Tuning a nanobody against a bacterial acyl dehydratase

The target was a bacterial acyl dehydratase, or possibly one domain of it: MARPVLADLSVGAVVATGAVELDRARLVRYAGASGDFNPIHWDESFATGVGLPDVIAHGMLTMGSVVGVVADWAGDPGAVVAYQTRFTKPVPVPRDGTAVVEVSAAVGAIDADAGTVRVDLTVTHEGGKVLGRSQATVRLS

The starting binder was a nanobody: QLQLVESGGGLVQAGGSMRLSCAASRNIYDFLVGWHRQAPGKQRELVAKIIFDVTKYADSVKGRFTISRDNTKNTVYLQMNSLKVEDTAVYYCAAEDFSIRKEYWGQGTQVTVSS

The two are predicted to dock like this:
Amino acid sequence: MARPVLADLSVGAVVATGAVELDRARLVRYAGASGDFNPIHWDESFATGVGLPDVIAHGMLTMGSVVGVVADWAGDPGAVVAYQTRFTKPVPVPRDGTAVVEVSAAVGAIDADAGTVRVDLTVTHEGGKVLGRSQATVRLS
Amino acid sequence: QLQLVESGGGLVQAGGSMRLSCAASRNIYDFLVGWHRQAPGKQRELVAKIIFDVTKYADSVKGRFTISRDNTKNTVYLQMNSLKVEDTAVYYCAAEDFSIRKEYWGQGTQVTVSS
Repeated sequence: MARPVLADLSVGAVVATGAVELDRARLVRYAGASGDFNPIHWDESFATGVGLPDVIAHGMLTMGSVVGVVADWAGDPGAVVAYQTRFTKPVPVPRDGTAVVEVSAAVGAIDADAGTVRVDLTVTHEGGKVLGRSQATVRLS
Repeated sequence: QLQLVESGGGLVQAGGSMRLSCAASRNIYDFLVGWHRQAPGKQRELVAKIIFDVTKYADSVKGRFTISRDNTKNTVYLQMNSLKVEDTAVYYCAAEDFSIRKEYWGQGTQVTVSS
């Protein structure tokens, strides 16, 4: 499988799309792995009691899963050398089924001297952005 | 570890507007943040609260007050419109970290509404 070639990229081009599926079991596994046991991520009664529409995905889980779309495109997780984003909206995760987070990655800038590309991500759930100013720097050479 | 600093209070005439700010010393996006007030001789009461982008209001301020946030500044705001003399109180910002069950309070800012 070929890795992307810097010289073939154009600013504005969509280079990757994907969907990340989050379910309650995944949130439980992430809580254990991360040590983040905030009950808004696993206790439905607590989450709704504080005014949330449902149990909410961990922001860092959403971010990490979304970056995976870029890493898969790059063919090497180590090629993603930087990522920044703002958390803007929570992702409610239903008891039955999944929350689907849609990802579109487009070239935002190319730095030929550094051998890197900035990829700008559009990250949505049910048509609304859940991450803002989401940018990954990918080393391709 | 978290410090909250309220600002924006003062004297305002009835019918006027005022915006309070609560600046946090670090990221509080997933904290439950609330504005509370205590009028002279009364118990402290919740005015408005926000977690992520979800807001709730006390009935006495619905339609007049708006809680909002700017996550780039770690700041939560209370926009107070159509102010009444009854809104006179010390306003406190509070933030609750559910992961460690800890609540943090600011020192308060006085709002005085004159007729």

Residues are numbered sequentially along each chain, without an antibody numbering scheme. Every structure and outcome here reflects how a structure prediction model saw the interface, and none was measured in a lab.

The site combined hydrophobic target residues, including P39, I40, F46, V50 and L52, with a loop running from R86 to P90. The binder's Y29, in CDR1, met that loop. In CDR2, I51, F52 and V54 gathered around target G51 and L52, while F98 in CDR3 lay on the helical part of the site. This design was the first reference, the best so far, on which new variants were built.

Variant 1 was Y29H+L32E+I51E+V54L. Y29 had rested on target F87 and hydrogen bonded to the backbone of T88 and K89. I51 had touched target L52, V54 had touched target G51, and L32 had no consistent partner. The modelled interaction became much weaker, and the binder could not be placed reliably. Trading two hydrophobic side chains for acids may have hurt, but the substitutions could not be judged separately.

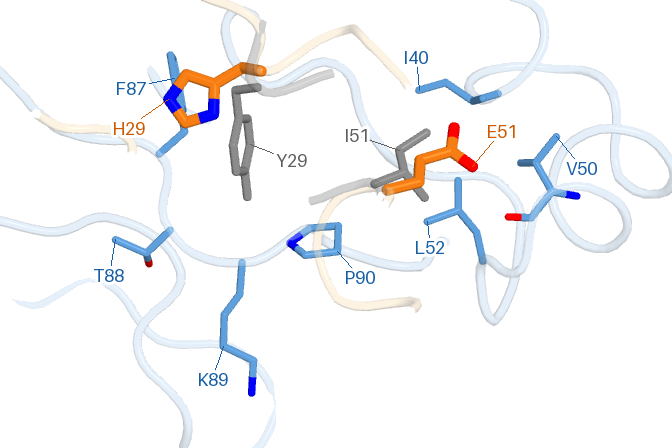
Binder I51E and Y29H near target L52, F87, T88 and K89, with old side chains in gray, new ones in orange and target residues in blue. Here and below, any dashes link polar atoms that lie close in one sampled model; the discussion ignores those that don't recur across predictions.

Variant 2 made the single substitution Y29W, replacing the tyrosine that met target F87, T88 and K89. The modelled interaction got stronger, and this became the reference. Tryptophan gave up the backbone hydrogen bonds but lay along the loop from F87 through P90, so its broader ring probably more than repaid the loss.

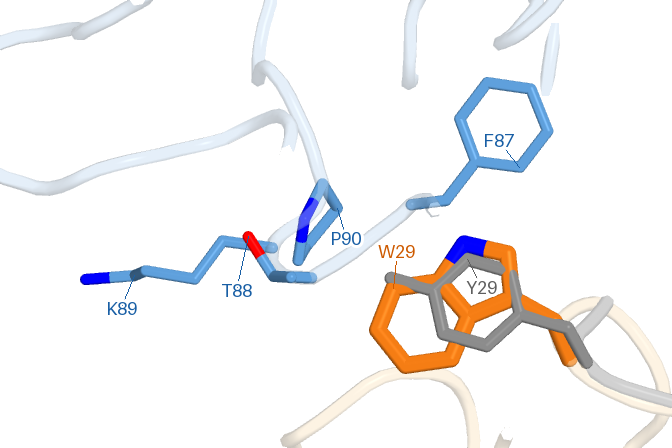
Binder Y29W beside target F87, T88, K89 and P90.

Variant 3 combined D30R+F52Y+V54I+S99R. F52 had nestled among target I40, L52, I56 and P90, and S99 against target N38. D30 had only grazed target N38 and I40, as V54 had grazed target G51 through P53. The result was a far weaker modelled interaction with no dependable pose. The long, positive arginines or the added hydroxyl at 52 may have fitted poorly.

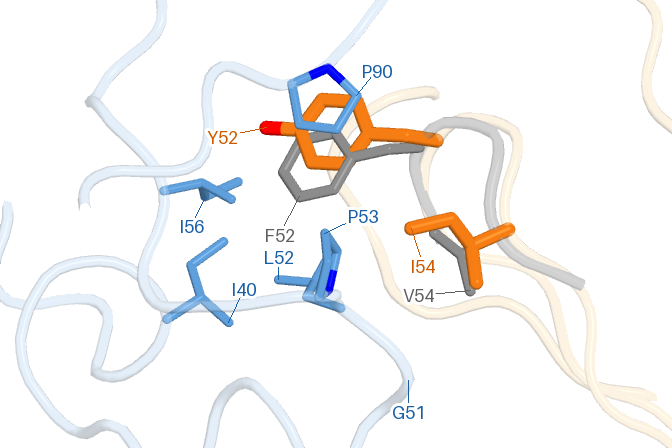
Binder F52Y and V54I near target I40, G51, L52, I56 and P90.

Variant 4 carried D30E+F52T+S99A+E103V. Again, D30 had been at the fringe of target N38 and I40, F52 among hydrophobic residues and S99 on target N38, while E103 had no lasting contact. The modelled interaction strengthened greatly, and all four substitutions entered the reference.

E30 lay against target I40 and H41 and hydrogen bonded to H41 and the backbone of G59, while its own backbone bonded to target N38. Glutamate's extra methylene plausibly brought these partners within reach, despite the like charge of nearby target D36. T52 kept only target P90, A99 stayed on target N38, and V103 made no steady contact. Elsewhere, I51 gained target I40 and F98 gained target N38. No single substitution could be given the credit.

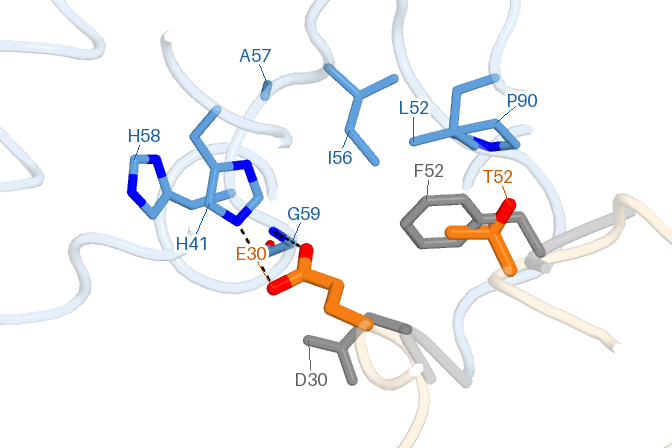
Binder D30E and F52T with target H41, L52, I56, G59 and P90.

Variant 5 introduced I51E alone, where isoleucine had leaned on target I40 and L52. This weakened the modelled interaction sharply. The binder adopted a different pose, with E51 forming a salt bridge to target R86 and a hydrogen bond to the backbone of F87. The original hydrophobic surroundings probably could not accommodate a charge.

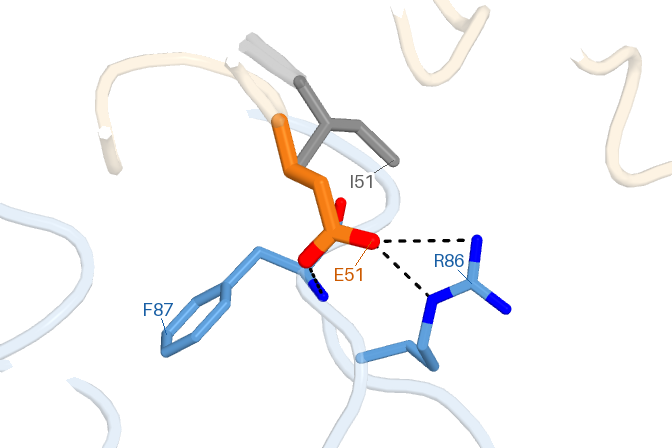
Binder I51E with target R86 and F87.

Variant 6 changed the same isoleucine, next to target I40 and L52, through I51L. The modelled interaction held about level, so I51 stayed. Leucine touched target V50 and L52, suggesting that hydrophobic character mattered more here than exact branching.

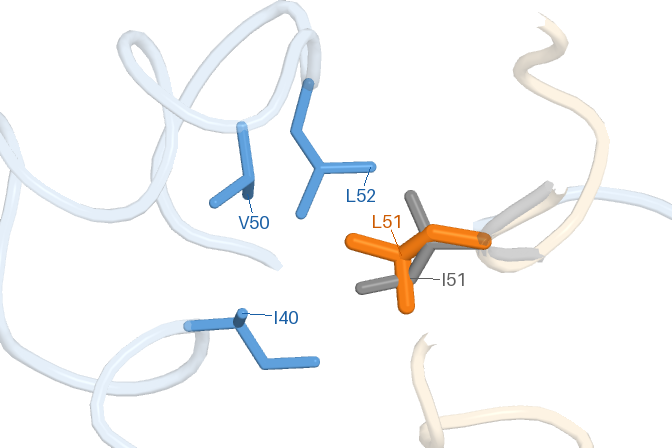
Binder I51L among target I40, V50 and L52.

Variant 7 was F31V, at a CDR1 position with no steady target contact. Little changed in the strength of the modelled interaction, and the reference stood. Valine found no partner either. I51 lost target L52 and F98 lost target I40, apparently at little cost.

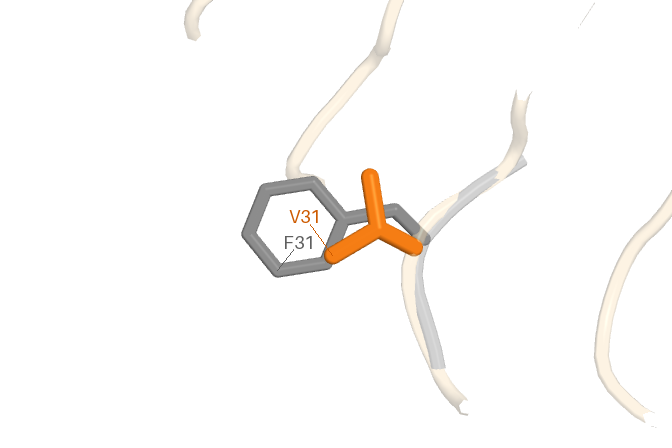
Binder F31V, with no target residue near enough to draw.

Variant 8 brought together N27K+T52W+F98V+A99Y. N27 had brushed target F87, T52 had touched target P90, and A99 had touched target N38. F98 had spread across target N38, P39, I40, F46 and V50. The modelled interaction came out much weaker, without a trustworthy pose. Valine may have been too small for that patch, or the new rings at 52 and 99 may have crowded the interface.

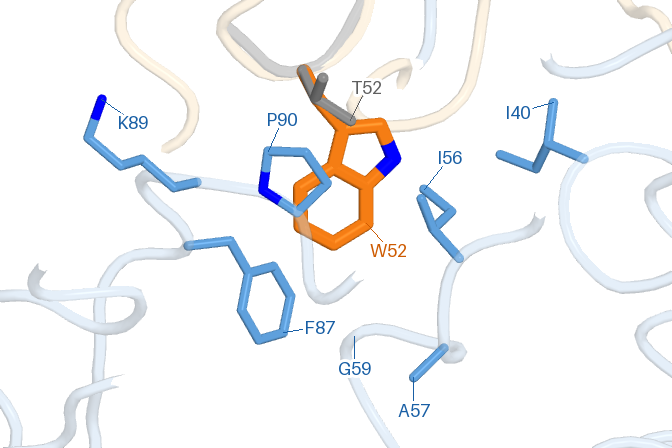
Binder T52W near target I40, I56, F87 and P90.

Variant 9 was I51R+T52N+V54S+F98Y. The three CDR2 residues had covered target I40, G51, L52 and P90, and F98 the patch around target F46. A much weaker modelled interaction followed, and the binder's placement was uncertain. Every substitution added polarity against a largely nonpolar surface, a plausible shared cause.

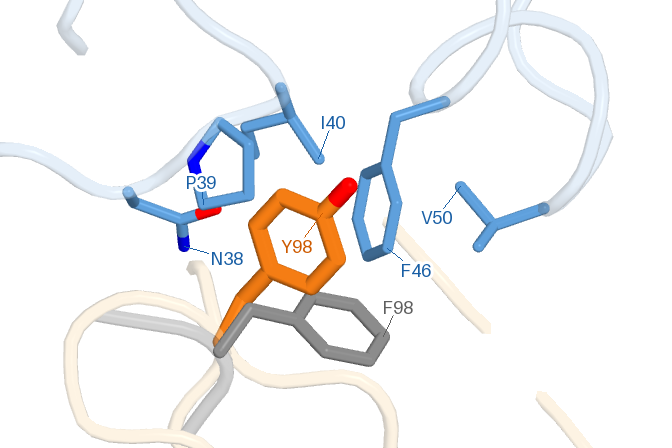
Binder F98Y, overlaid on the reference pose, with target N38, P39, I40, F46 and V50.

Variant 10, A99S, restored the starting serine where alanine had touched target N38. The modelled interaction was essentially unchanged, and the reference kept A99. Serine touched N38 too, so either small residue seemed to fit, and S99A had probably contributed little to variant 4.

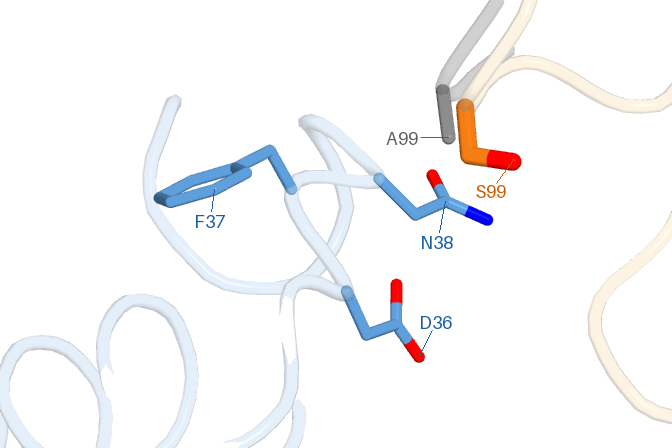
Binder A99S beside target D36, F37 and N38.

Variant 11 combined I51F+T52I+D53R+F98M. D53 had formed a salt bridge with target K89, I51 and T52 had met target I40, L52 and P90, and F98 had covered its broad patch. The modelled interaction weakened greatly. F51 and I52 retained hydrophobic contacts, but M98 reached only target F46. R53 lay against target K89 and hydrogen bonded to the backbone of T88, with the salt bridge gone. Losing the ring at 98, the charge pair, or both could explain the drop.

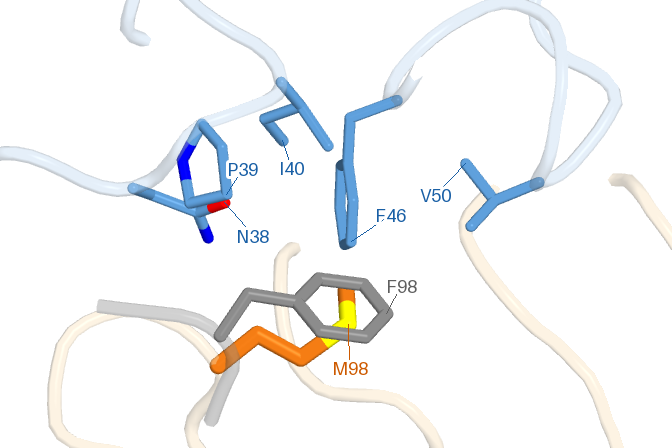
Binder F98M with target N38, P39, I40, F46 and V50.

Variant 12 carried N27F+E30T+D53L+A99L. N27 had skimmed target F87, E30 had bonded to target N38, H41 and G59, D53 had paired with target K89, and A99 had met target N38. The modelled interaction was far weaker. F27 settled on target F87, L53 on target T88 and L99 on target F37 and N38, while T30 kept only target I40. The contacts that I51 and F98 had gained in variant 4 disappeared. Extra nonpolar contact apparently could not replace the hydrogen bonds and salt bridge.

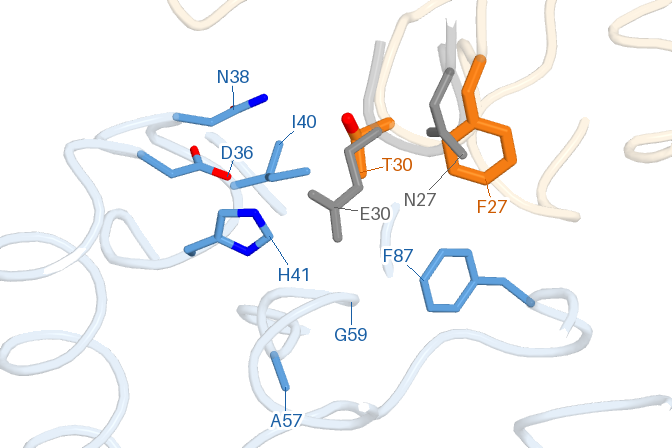
Binder E30T and N27F near target N38, I40, H41, G59 and F87.

Variant 13 was W29V+D53I+F98W+A99Q. W29 had lain along target F87 through K89, D53 had paired with K89, and F98 and A99 had shared the surface around target N38. Here the modelled interaction became much weaker, and no reliable pose emerged. Shrinking 29 while removing the acid at 53 may have loosened the hold on the target loop.

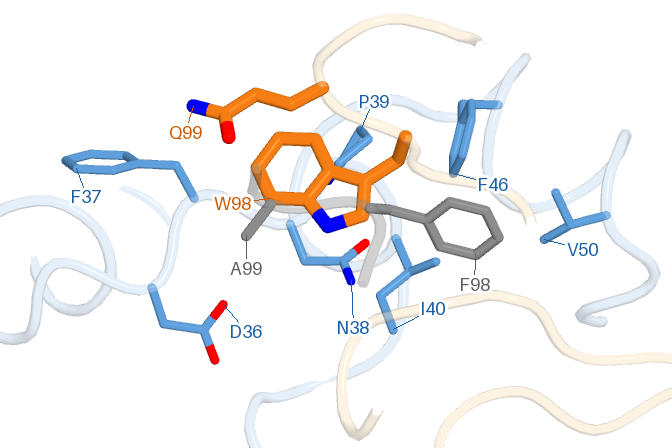
Binder F98W and A99Q near target F37, N38, P39, I40 and F46.

Variant 14 introduced W29Y+E30M+D53F+V54L. W29 and D53 had engaged the target loop around K89, E30 had bonded to target N38, H41 and G59, and V54 had touched target G51. The modelled interaction weakened steeply, leaving the pose unresolved. Undoing Y29W while removing both acids was a likely cause, though there were no contacts to confirm it.

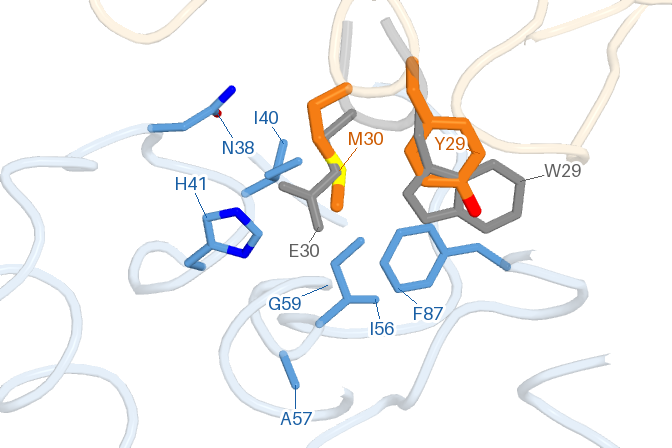
Binder E30M and W29Y with target N38, I40, H41, G59 and F87.

Variant 15 made F98W alone, replacing the ring that covered target N38, P39, I40, F46 and V50. The modelled interaction stayed about as strong, and F98 was retained. Tryptophan covered the same residues, while W29 gained target P90 and I51 lost target L52. The patch seemed to accept either ring, which pointed to the other substitutions, or the combination, as the trouble in variant 13.

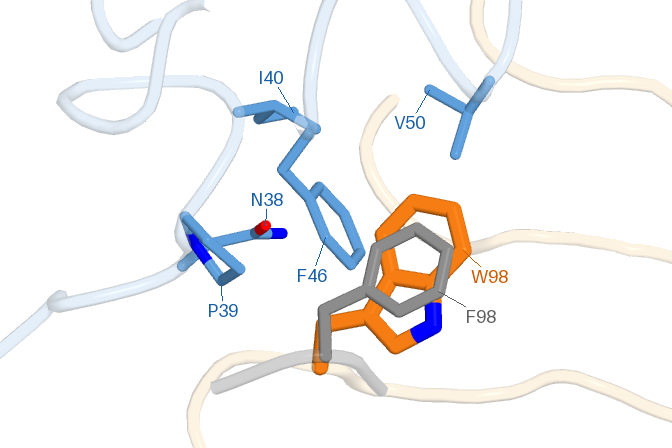
Binder F98W against target N38, P39, I40, F46 and V50.

Variant 16 rewrote a stretch of CDR2 with I51T+T52A+D53T+V54D. The old residues had contacted target I40, G51, L52 and P90 and supplied the salt bridge to K89. The modelled interaction got much weaker, and the binder had no convincing placement. Losing hydrophobic side chains together with the acid at 53 probably deprived this loop of its footing.

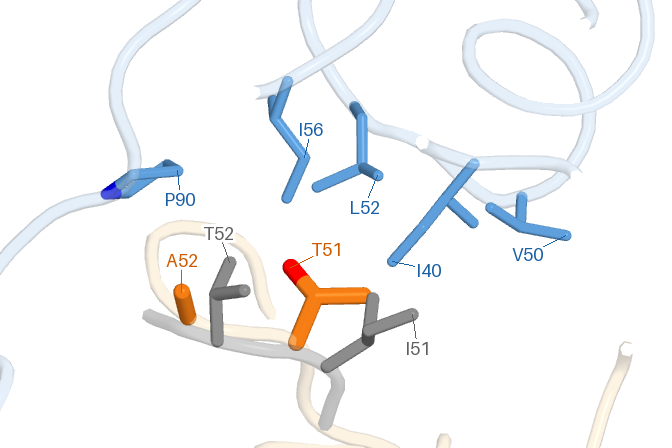
Binder I51T and T52A, overlaid on the reference pose, near target I40, V50, L52, I56 and P90.

The best design overall was variant 4, which differed from the start by Y29W+D30E+F52T+S99A+E103V. Its modelled interaction was far stronger than that of the starting nanobody, and its interface was predicted with confidence.

Its sequence was: QLQLVESGGGLVQAGGSMRLSCAASRNIWEFLVGWHRQAPGKQRELVAKIITDVTKYADSVKGRFTISRDNTKNTVYLQMNSLKVEDTAVYYCAAEDFAIRKVYWGQGTQVTVSS

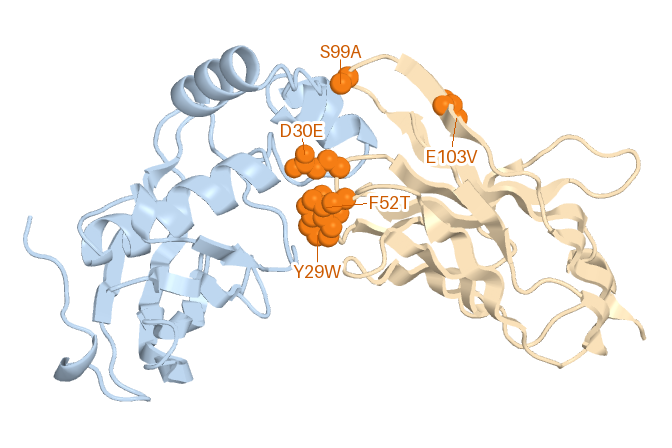
The whole final complex, with the target in pale blue, the binder in pale orange and side chains that differ from the start as orange spheres.

Against this target, the predictions favored tryptophan at binder position 29, along target F87 through K89, the only gain traced to a single substitution. They favored a hydrophobic residue at 51, isoleucine or leucine, beside target L52, and a large ring at 98, phenylalanine or tryptophan, over target P39, I40, F46 and V50. Alanine and serine served about equally at 99.

The favored polar residues were E30, reaching target H41 and the backbone of G59, and D53, paired with target K89. Support for these, and for the small T52 on target P90, came only from combined substitutions. The clearest thing to avoid was an acid at 51. The predictions also disfavored combinations that made the hydrophobic contacts polar, took the ring from 98, or stripped the acids from 30 and 53.